# Mutating a nanobody against an Enterococcus faecium Kazal-like domain-containing protein

The target is a Kazal-like domain-containing protein from Enterococcus faecium, possibly just one domain of it: MFSNRECFWGRYQIPINQFNQKHCWPPTYIRCDCSELAKHQYCRKNGHYYDTYIWQCSNCRNQYRLIKGTTNFEKIK

The starting nanobody, numbered sequentially rather than by an antibody scheme: QVQLQESGGGLVQAGGSLRLSCVASGRVPEDFHVVWFRQAPGKERKFVAAIDPIRTLYAESVKGRFTISRDNAKNTVHLQMNSLKPEDTAVYYCHSDDDDTREDYWGKGTQVTVSS

In silico complex, binder last:
């Protein structure tokens, strides 16, 4: 997997390879610029979960968005 | 606080199947997730499979043989284990955590024994 950020599953930081297993993407966490982890955000509506395509760091509150069609993230404030 | 309880372990011959369950009770969050680990005697605990509301992950050693699934209505996660091998023998633990409190929740484990 080639992403512009380290990608993980869960708090145990299991490194993920986005194409070894098709159902493991996107990552639950990515490495934030502050060196902490940004968590994948989704919301629940009418019993369904919707992917927001946003990761937010609980430490510094930076937000990142997955660039559709890629494995790269862009910072969006 | 979340309490986890595993069930479904037992003795099975190689090539057989077992279905494990992990039931969560208490204050179960909407983004509840489960990671299955297993531990053979004298060995370190190893990752098996994980699931959250929208994704799944498997260890390479179980990929294609095990299937993890979730029943949100019952706060239950299942691990369907097919084509079992003696090397799958271990105590299987379900695990979850809470990002807000930083607490880890573990079940007591369920024994799986695969005879040759």
């Amino acid at each position: 997997m080639f992403s512009n950020r380290e990608c993980f599953w869960g708090r145990y930081q299991i490194p993920i390879n986005q194409f070894n297993q098709k159902h493991c993407w996107p990552p639950t966490y990515i490495r934030c610029d502050c060196s902490e982890l940004a968590k994948h955000q989704y919301c629940r509506k009418n019993g369904h979960y919707y992917d927001t395509y946003i990761w937010q760091c609980s430490n510094c509150r930076n937000q990142y968005r997955l660039i559709k069609g890629t494995t790269n993230f862009e910072k969006i404030k | 606080q979340v309490q986890l309880q595993e069930s479904g372990g037992g003795l099975v011959q190689a090539g057989g199947s077992l279905r494990l369950s992990c039931v969560a009770s208490g204050r179960v969050p909407e983004d509840f997730h489960v990671v299955w680990f297993r531990q053979a005697p004298g060995k370190e605990r190893k990752f098996v499979a994980a699931i959250d509301p929208i994704r799944t992950l498997y260890a390479e050693s179980v990929k294609g043989r095990f299937t993890i699934s979730r029943d949100n209505a019952k706060n239950t996660v299942h691990l369907q284990m097919n084509s079992l091998k003696p090397e799958d023998t271990a105590v299987y633990y379900c695990h979850s955590d809470d990002d807000d409190t930083r607490e880890d929740y573990w079940g007591k484990g369920t024994q799986v024994t695969v005879s040759s």

Every structure and binding outcome here is a computed prediction, and none has been measured.

## p.Glu30Ser + p.Pro53Glu

This design is predicted to bind worse than the parent sequence, which is the starting nanobody. It removes a negative charge from CDR1 and replaces a rigid CDR2 proline with a flexible, acidic residue. Neither sequence has a reliably modelled position on the target, so contacts cannot explain the drop.

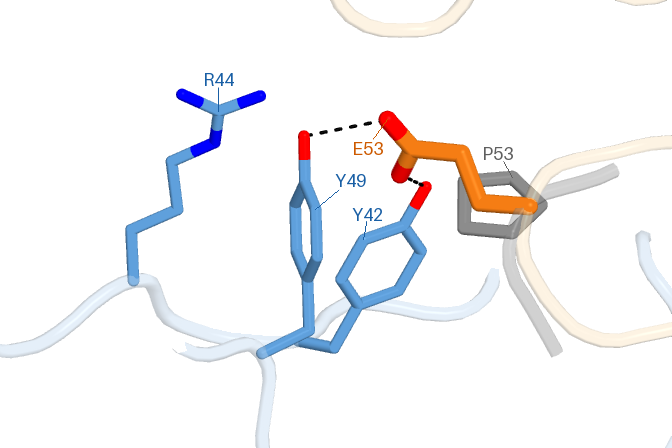
Close-up of p.Pro53Glu with target Tyr42, Arg44 and Tyr49, showing the old side chain in gray, the new one in orange and target residues in blue. These views use one predicted model apiece and draw its polar contacts as dashes; the text counts only contacts that most of the models share.

## p.Thr56Ser + p.Asp97Thr

Predicted affinity decreases with this pair. CDR2 loses a methyl group, and CDR3 trades a carboxylate for a neutral, branched side chain. The binding mode stays uncertain, and the parent sequence is unchanged.

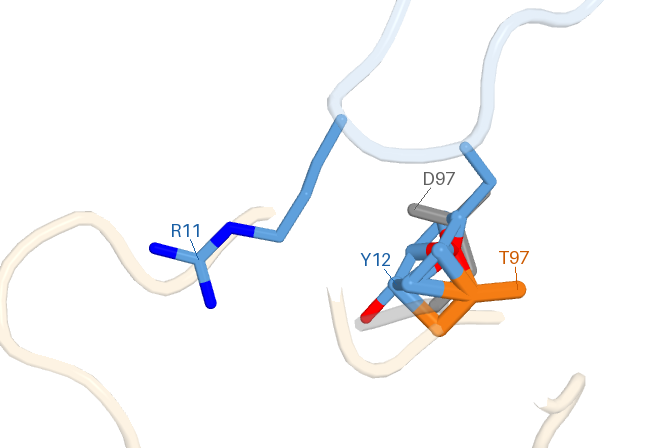
The p.Asp97Thr mutation with target Arg11 and Tyr12, the old binder overlaid on the new pose.

## p.Pro53Glu + p.Asp104Thr

These mutations score below the parent sequence. Together they move a negative charge from CDR3 to CDR2, again without a dependable pose. Glu53 has now appeared in two unfavorable pairs, though never alone.

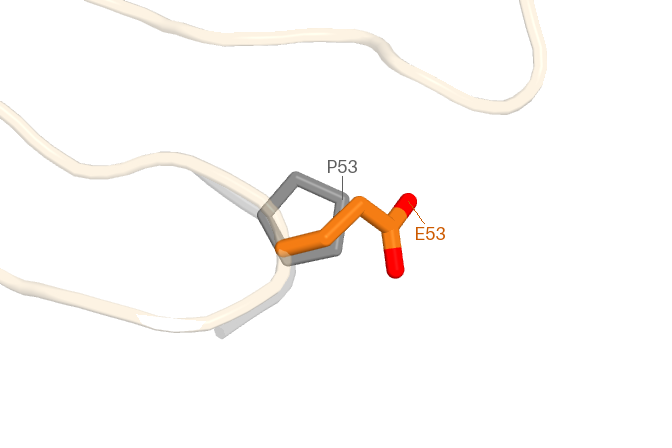
The p.Pro53Glu mutation, with the old binder overlaid on the new pose and no target residue near enough to draw.

## p.His33Met + p.Arg102Tyr

The combination is predicted to impair binding. A flexible hydrophobic chain replaces a polar ring in CDR1, while an aromatic ring replaces a positive charge in CDR3. There is no trustworthy interface from which to read a cause.

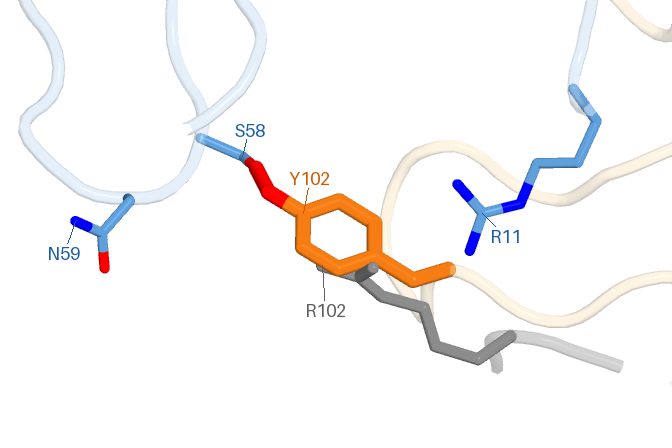
The p.Arg102Tyr mutation with target Arg11, Ser58 and Asn59.

## p.Val35Pro + p.Asp97Gln

Here the nanobody is predicted to bind worse. Proline removes a backbone hydrogen-bond donor at the end of CDR1, and glutamine neutralizes a CDR3 charge. Either could matter, but the placement on the target is too uncertain to say.

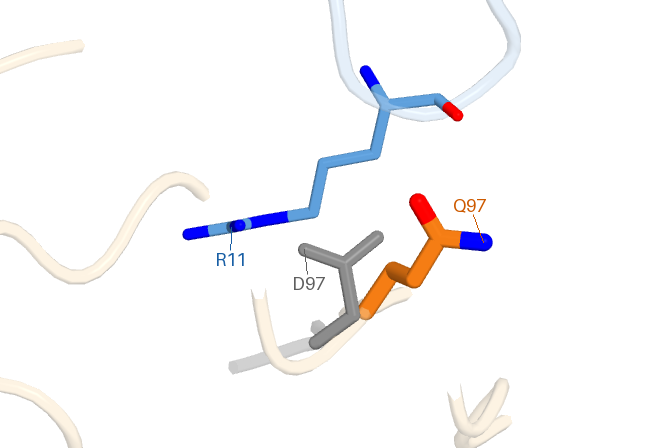
The p.Asp97Gln mutation with target Arg11.

## p.Asp99Glu + p.Arg102Phe

This CDR3 pair scores below the parent sequence. One acidic side chain grows by a methylene, and a basic one becomes a hydrophobic ring. No convincing pose emerges, so the starting nanobody remains the parent sequence.

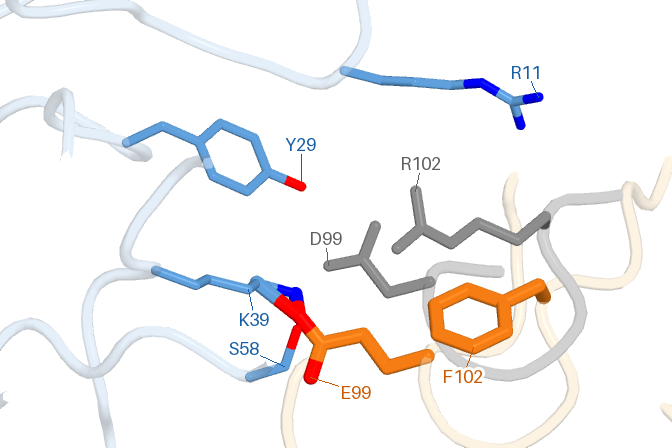
The p.Asp99Glu and p.Arg102Phe mutations with target Arg11, Tyr29, Lys39 and Ser58.

## p.Val35Met + p.Asp99Glu

Predicted affinity increases sharply, and the complex now has a well-defined pose. Met35, at the end of the binder's CDR1, rests against target loop residues Trp9, Gln13 and Ile14. Methionine is longer and more pliable than valine, which may let it reach this largely nonpolar patch.

In CDR3, Glu99 forms a salt bridge with target Arg11 and lies against target Tyr29 and Leu37. Its backbone hydrogen-bonds to that tyrosine, and it also bonds to the leucine's backbone, though it sits close to the like charge of target Glu36.

Glu99 did not help alongside Phe102, which hints that Met35 matters, but neither mutation is tested alone. Both are carried into the new parent sequence.

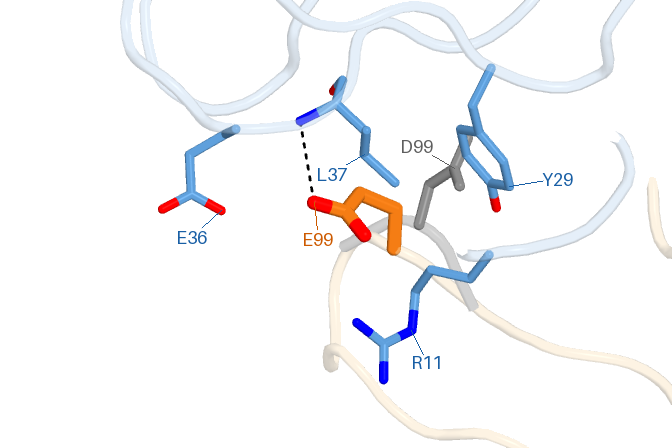
The p.Asp99Glu mutation with target Arg11, Tyr29, Glu36 and Leu37, the old binder overlaid on the new pose.

## p.Glu30Lys + p.Ile54Arg

This design is predicted to bind far worse, and its pose becomes unreliable. In the parent sequence, CDR1 Glu30 forms a salt bridge with target Arg44 and both touches and hydrogen-bonds to target Tyr49. Ile54, in CDR2, nestles against target strand residues Tyr42, Tyr49, Tyr50 and Asp51.

Lysine would turn an attraction into a repulsion, and arginine would push a long, charged chain into a mostly aromatic patch. Either could account for the loss.

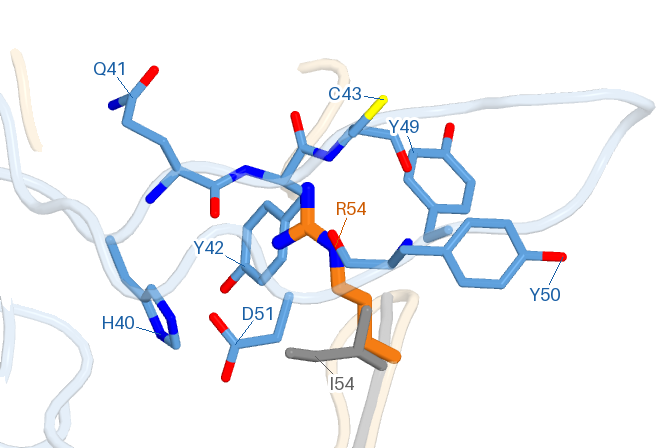
The p.Ile54Arg variant overlaid on the earlier pose, with target residues including Tyr42, Tyr49, Tyr50 and Asp51.

## p.Leu57Ile + p.Glu99Gly

Predicted binding is essentially unchanged, and the parent sequence stays. Ile57 in CDR2 keeps leucine's contacts with target Trp9 and Cys24 and adds target His23. Gly99 retains the backbone hydrogen bond to target Tyr29 but gives up glutamate's other interactions, including the salt bridge.

Elsewhere, binder Asp97 gains packing against target Tyr29 and loses it against Gly10. Binder Arg102 finds a hydrogen bond to target Asn59, and binder His33 leaves target Trp9.

The Glu99 side chain therefore looks dispensable in this setting. Its attraction to target Arg11 may be offset by repulsion from Glu36, or the new contacts may compensate for its removal.

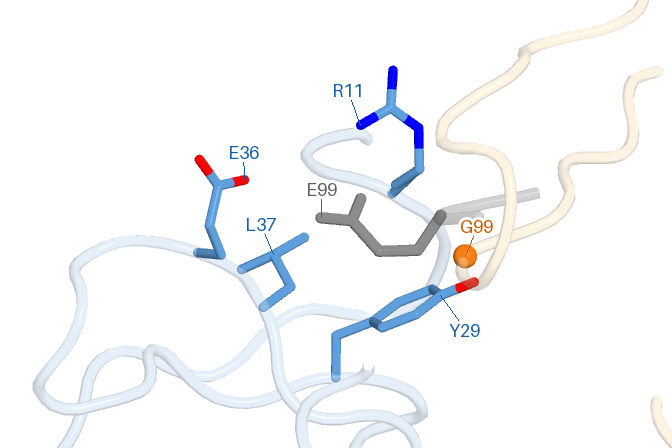
The p.Glu99Gly mutation with target Arg11, Tyr29, Glu36 and Leu37.

## p.Leu57Pro + p.Asp97Arg

These mutations are predicted to impair binding severely, leaving no credible pose. In the parent sequence, CDR3 Asp97 sits against target Gly10 and Arg11, hydrogen-bonding to the Arg11 backbone and to target Tyr29. Arginine is much larger and would bring a positive charge next to another. Proline at binder position 57 could also distort CDR2 and weaken its packing on target Trp9 and Cys24.

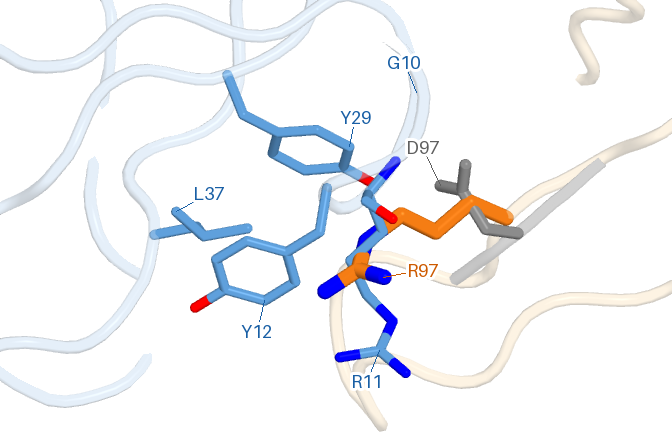
The p.Asp97Arg variant overlaid on the earlier pose, with target Gly10, Arg11, Tyr12, Tyr29 and Leu37.

## p.Asp97Tyr + p.Asp100Tyr

The design scores far below the parent sequence and loses its defined placement. Bulky rings replace two CDR3 aspartates: Asp97, with its hydrogen bonds to target Arg11 and Tyr29, and Asp100, which hydrogen-bonds to target Ser58. Crowding and the loss of polar partners are plausible causes, but the two positions cannot be separated.

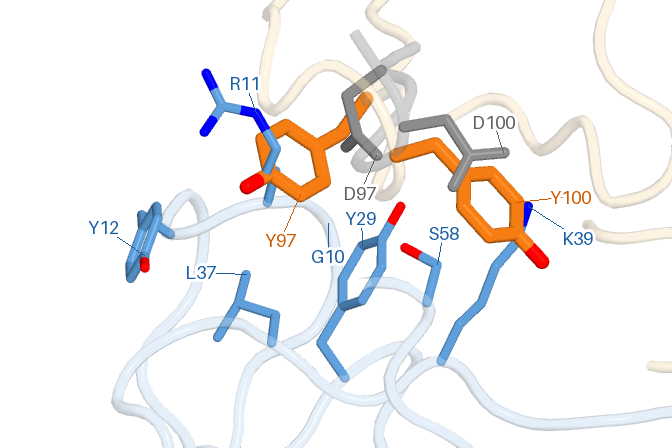
The p.Asp97Tyr + p.Asp100Tyr variant overlaid on the earlier pose, with target residues including Arg11, Tyr29, Lys39 and Ser58.

## p.Arg55Glu + p.Asp97Ser

Predicted affinity decreases steeply, and again the pose is uncertain. In the parent sequence, CDR2 Arg55 lies along target Trp9 and Pro26 and hydrogen-bonds to the proline's backbone. Glutamate cannot donate that bond.

Serine at binder position 97 is small, so bulk alone is unlikely to explain every setback there. The aspartate's carboxylate may be what suits the site, although each replacement has come with a second mutation.

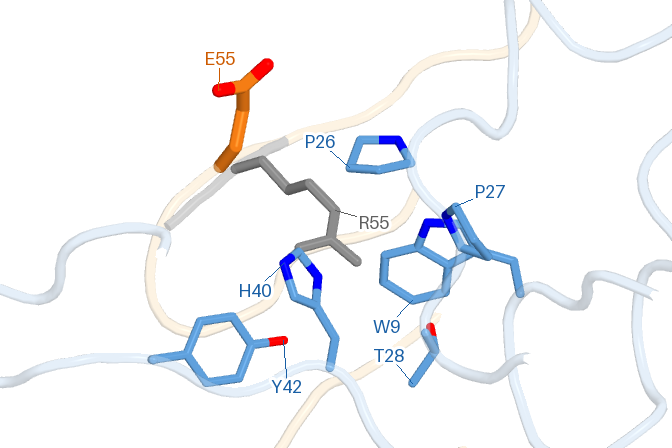
The p.Arg55Glu variant overlaid on the earlier pose, with target residues including Trp9, Pro26, Thr28 and Tyr42.

## p.Arg102Lys + p.Glu103Gln

This CDR3 pair is predicted to improve binding and is carried into the parent sequence. Lys102 preserves arginine's salt bridge with target Glu36, although the backbone hydrogen bond to target Arg11 disappears. Gln103, like the glutamate before it, only grazes that arginine.

The contacts do not explain the gain. One possibility is that removing a negative charge benefits an already very acidic loop.

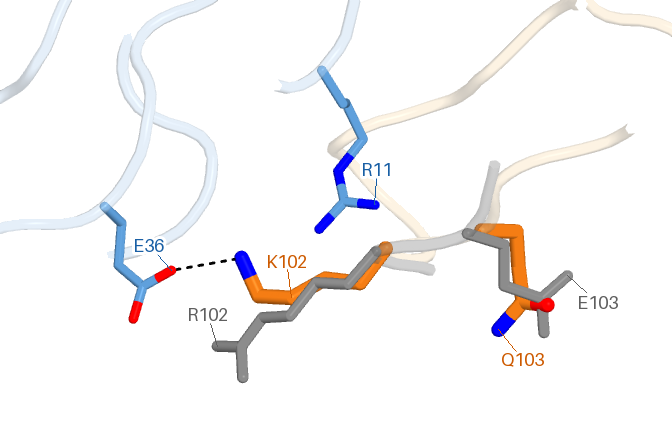
The p.Arg102Lys and p.Glu103Gln mutations with target Arg11 and Glu36.

## p.Leu57Tyr + p.Asp100Gln

The nanobody is predicted to bind better, and both mutations join the parent sequence. Tyr57 in CDR2 meets target Trp9 and Cys24 as leucine did, but offers a broader, aromatic face. Gln100 in CDR3 rests against target Ser58, where aspartate made a hydrogen bond.

Binder Arg55 also shifts, giving up target Trp9 and the Pro26 backbone bond for a salt bridge with target Asp51. Binder Asp31 loses its packing on target Tyr42. The ring, the new salt bridge and the less acidic CDR3 could each contribute.

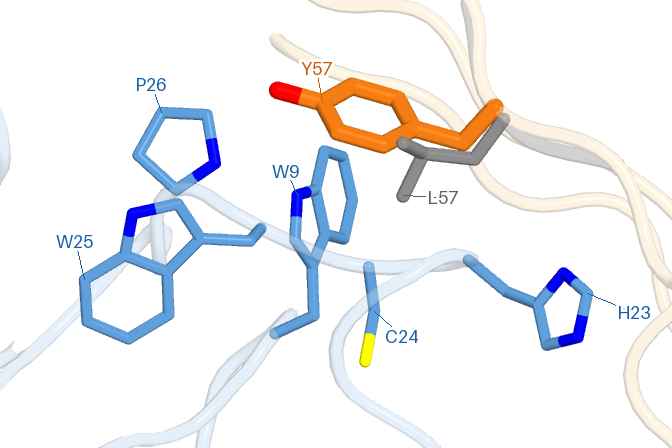
The p.Leu57Tyr mutation with target Trp9, His23, Cys24, Trp25 and Pro26.

## p.Tyr57Gln + p.Asp104Phe

This design scores far below the parent sequence, which is retained. Gln57 still reaches target Trp9 and Cys24, and adds His23, but presents a polar amide in place of a ring. Phe104 in CDR3 leans on target Arg11 without aspartate's salt bridge.

Binder Arg55 returns to its earlier contacts and loses its bridge to target Asp51, while binder Asp31 regains target Tyr42. Binder His33 and Glu60 come away from target Thr28 and His23, respectively. Lost charge pairing and poorer nonpolar packing are both reasonable explanations.

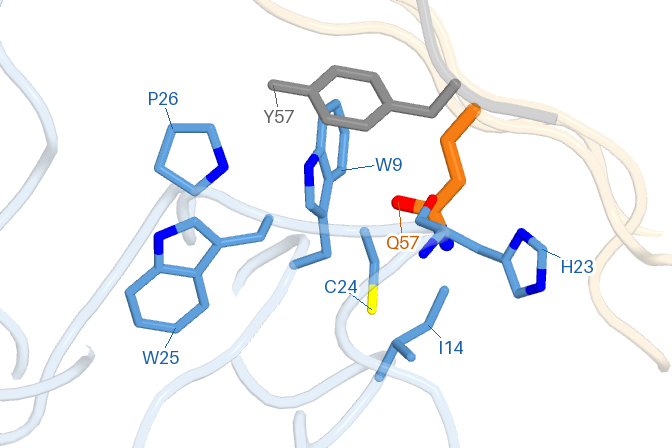
The p.Tyr57Gln mutation with target residues including Trp9, Ile14, His23 and Cys24.

## p.Pro53Glu + p.Ile54Val

Predicted binding is much worse, with no dependable pose. In the parent sequence, CDR2 Pro53 sits against target Tyr42 and Tyr49, and Ile54 covers those rings along with target Tyr50 and Asp51. Glutamate brings charge to this aromatic surface, while valine trims the nonpolar contact. Glu53 has accompanied a decline every time it appears, making it a suspect, though it is never isolated.

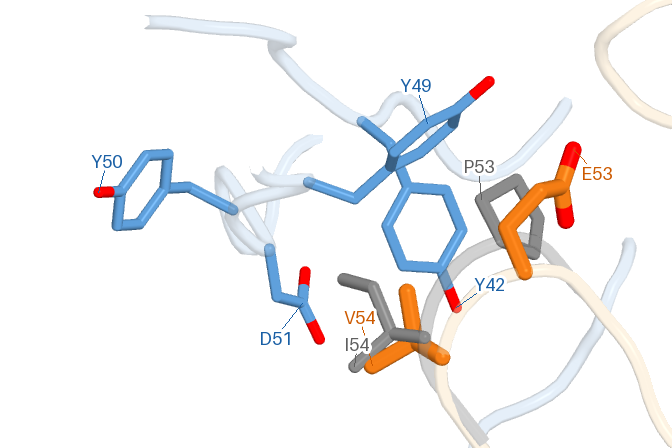
The p.Pro53Glu and p.Ile54Val mutations with target Tyr42, Tyr49, Tyr50 and Asp51.

## What this target wants from a binder

The best design carries p.Val35Met + p.Leu57Tyr + p.Asp99Glu + p.Asp100Gln + p.Arg102Lys + p.Glu103Gln. It is predicted to bind far better than the starting nanobody, with a confidently modelled interface.

Its sequence is: QVQLQESGGGLVQAGGSLRLSCVASGRVPEDFHVMWFRQAPGKERKFVAAIDPIRTYYAESVKGRFTISRDNAKNTVHLQMNSLKPEDTAVYYCHSDDEQTKQDYWGKGTQVTVSS

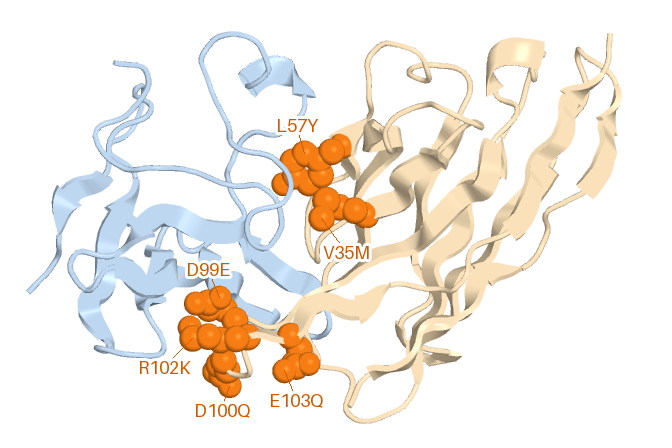
The whole final complex, with the target in pale blue, the binder in pale orange and side chains that differ from the start as orange spheres.

The predictions favor nonpolar or aromatic cover around target Trp9, supplied chiefly by binder His33, Met35, Ala50 and Tyr57, with framework Phe47 against target Ile14. The target's Tyr42 and Tyr49 patch appears to suit the hydrophobic binder pair Pro53 and Ile54.

Around these patches, the models favor matched charges. Binder Glu30 pairs with target Arg44, Asp31 with Lys39, Arg55 with Asp51, and Lys102 with Glu36. Target Arg11 is met by the binder's acidic Asp97, Glu99 and Asp104. Of these, Asp97 seems especially worth keeping and Glu99 looks the most negotiable, while neutral glutamines are accepted at binder positions 100 and 103.

Because mutations always come in pairs, the cautions are inferences. The predictions argue against reversing the charge of binder Glu30 or Arg55, replacing Asp97, putting charge at positions 53 or 54, placing proline or glutamine at 57, and trading Asp104 for a hydrophobic ring.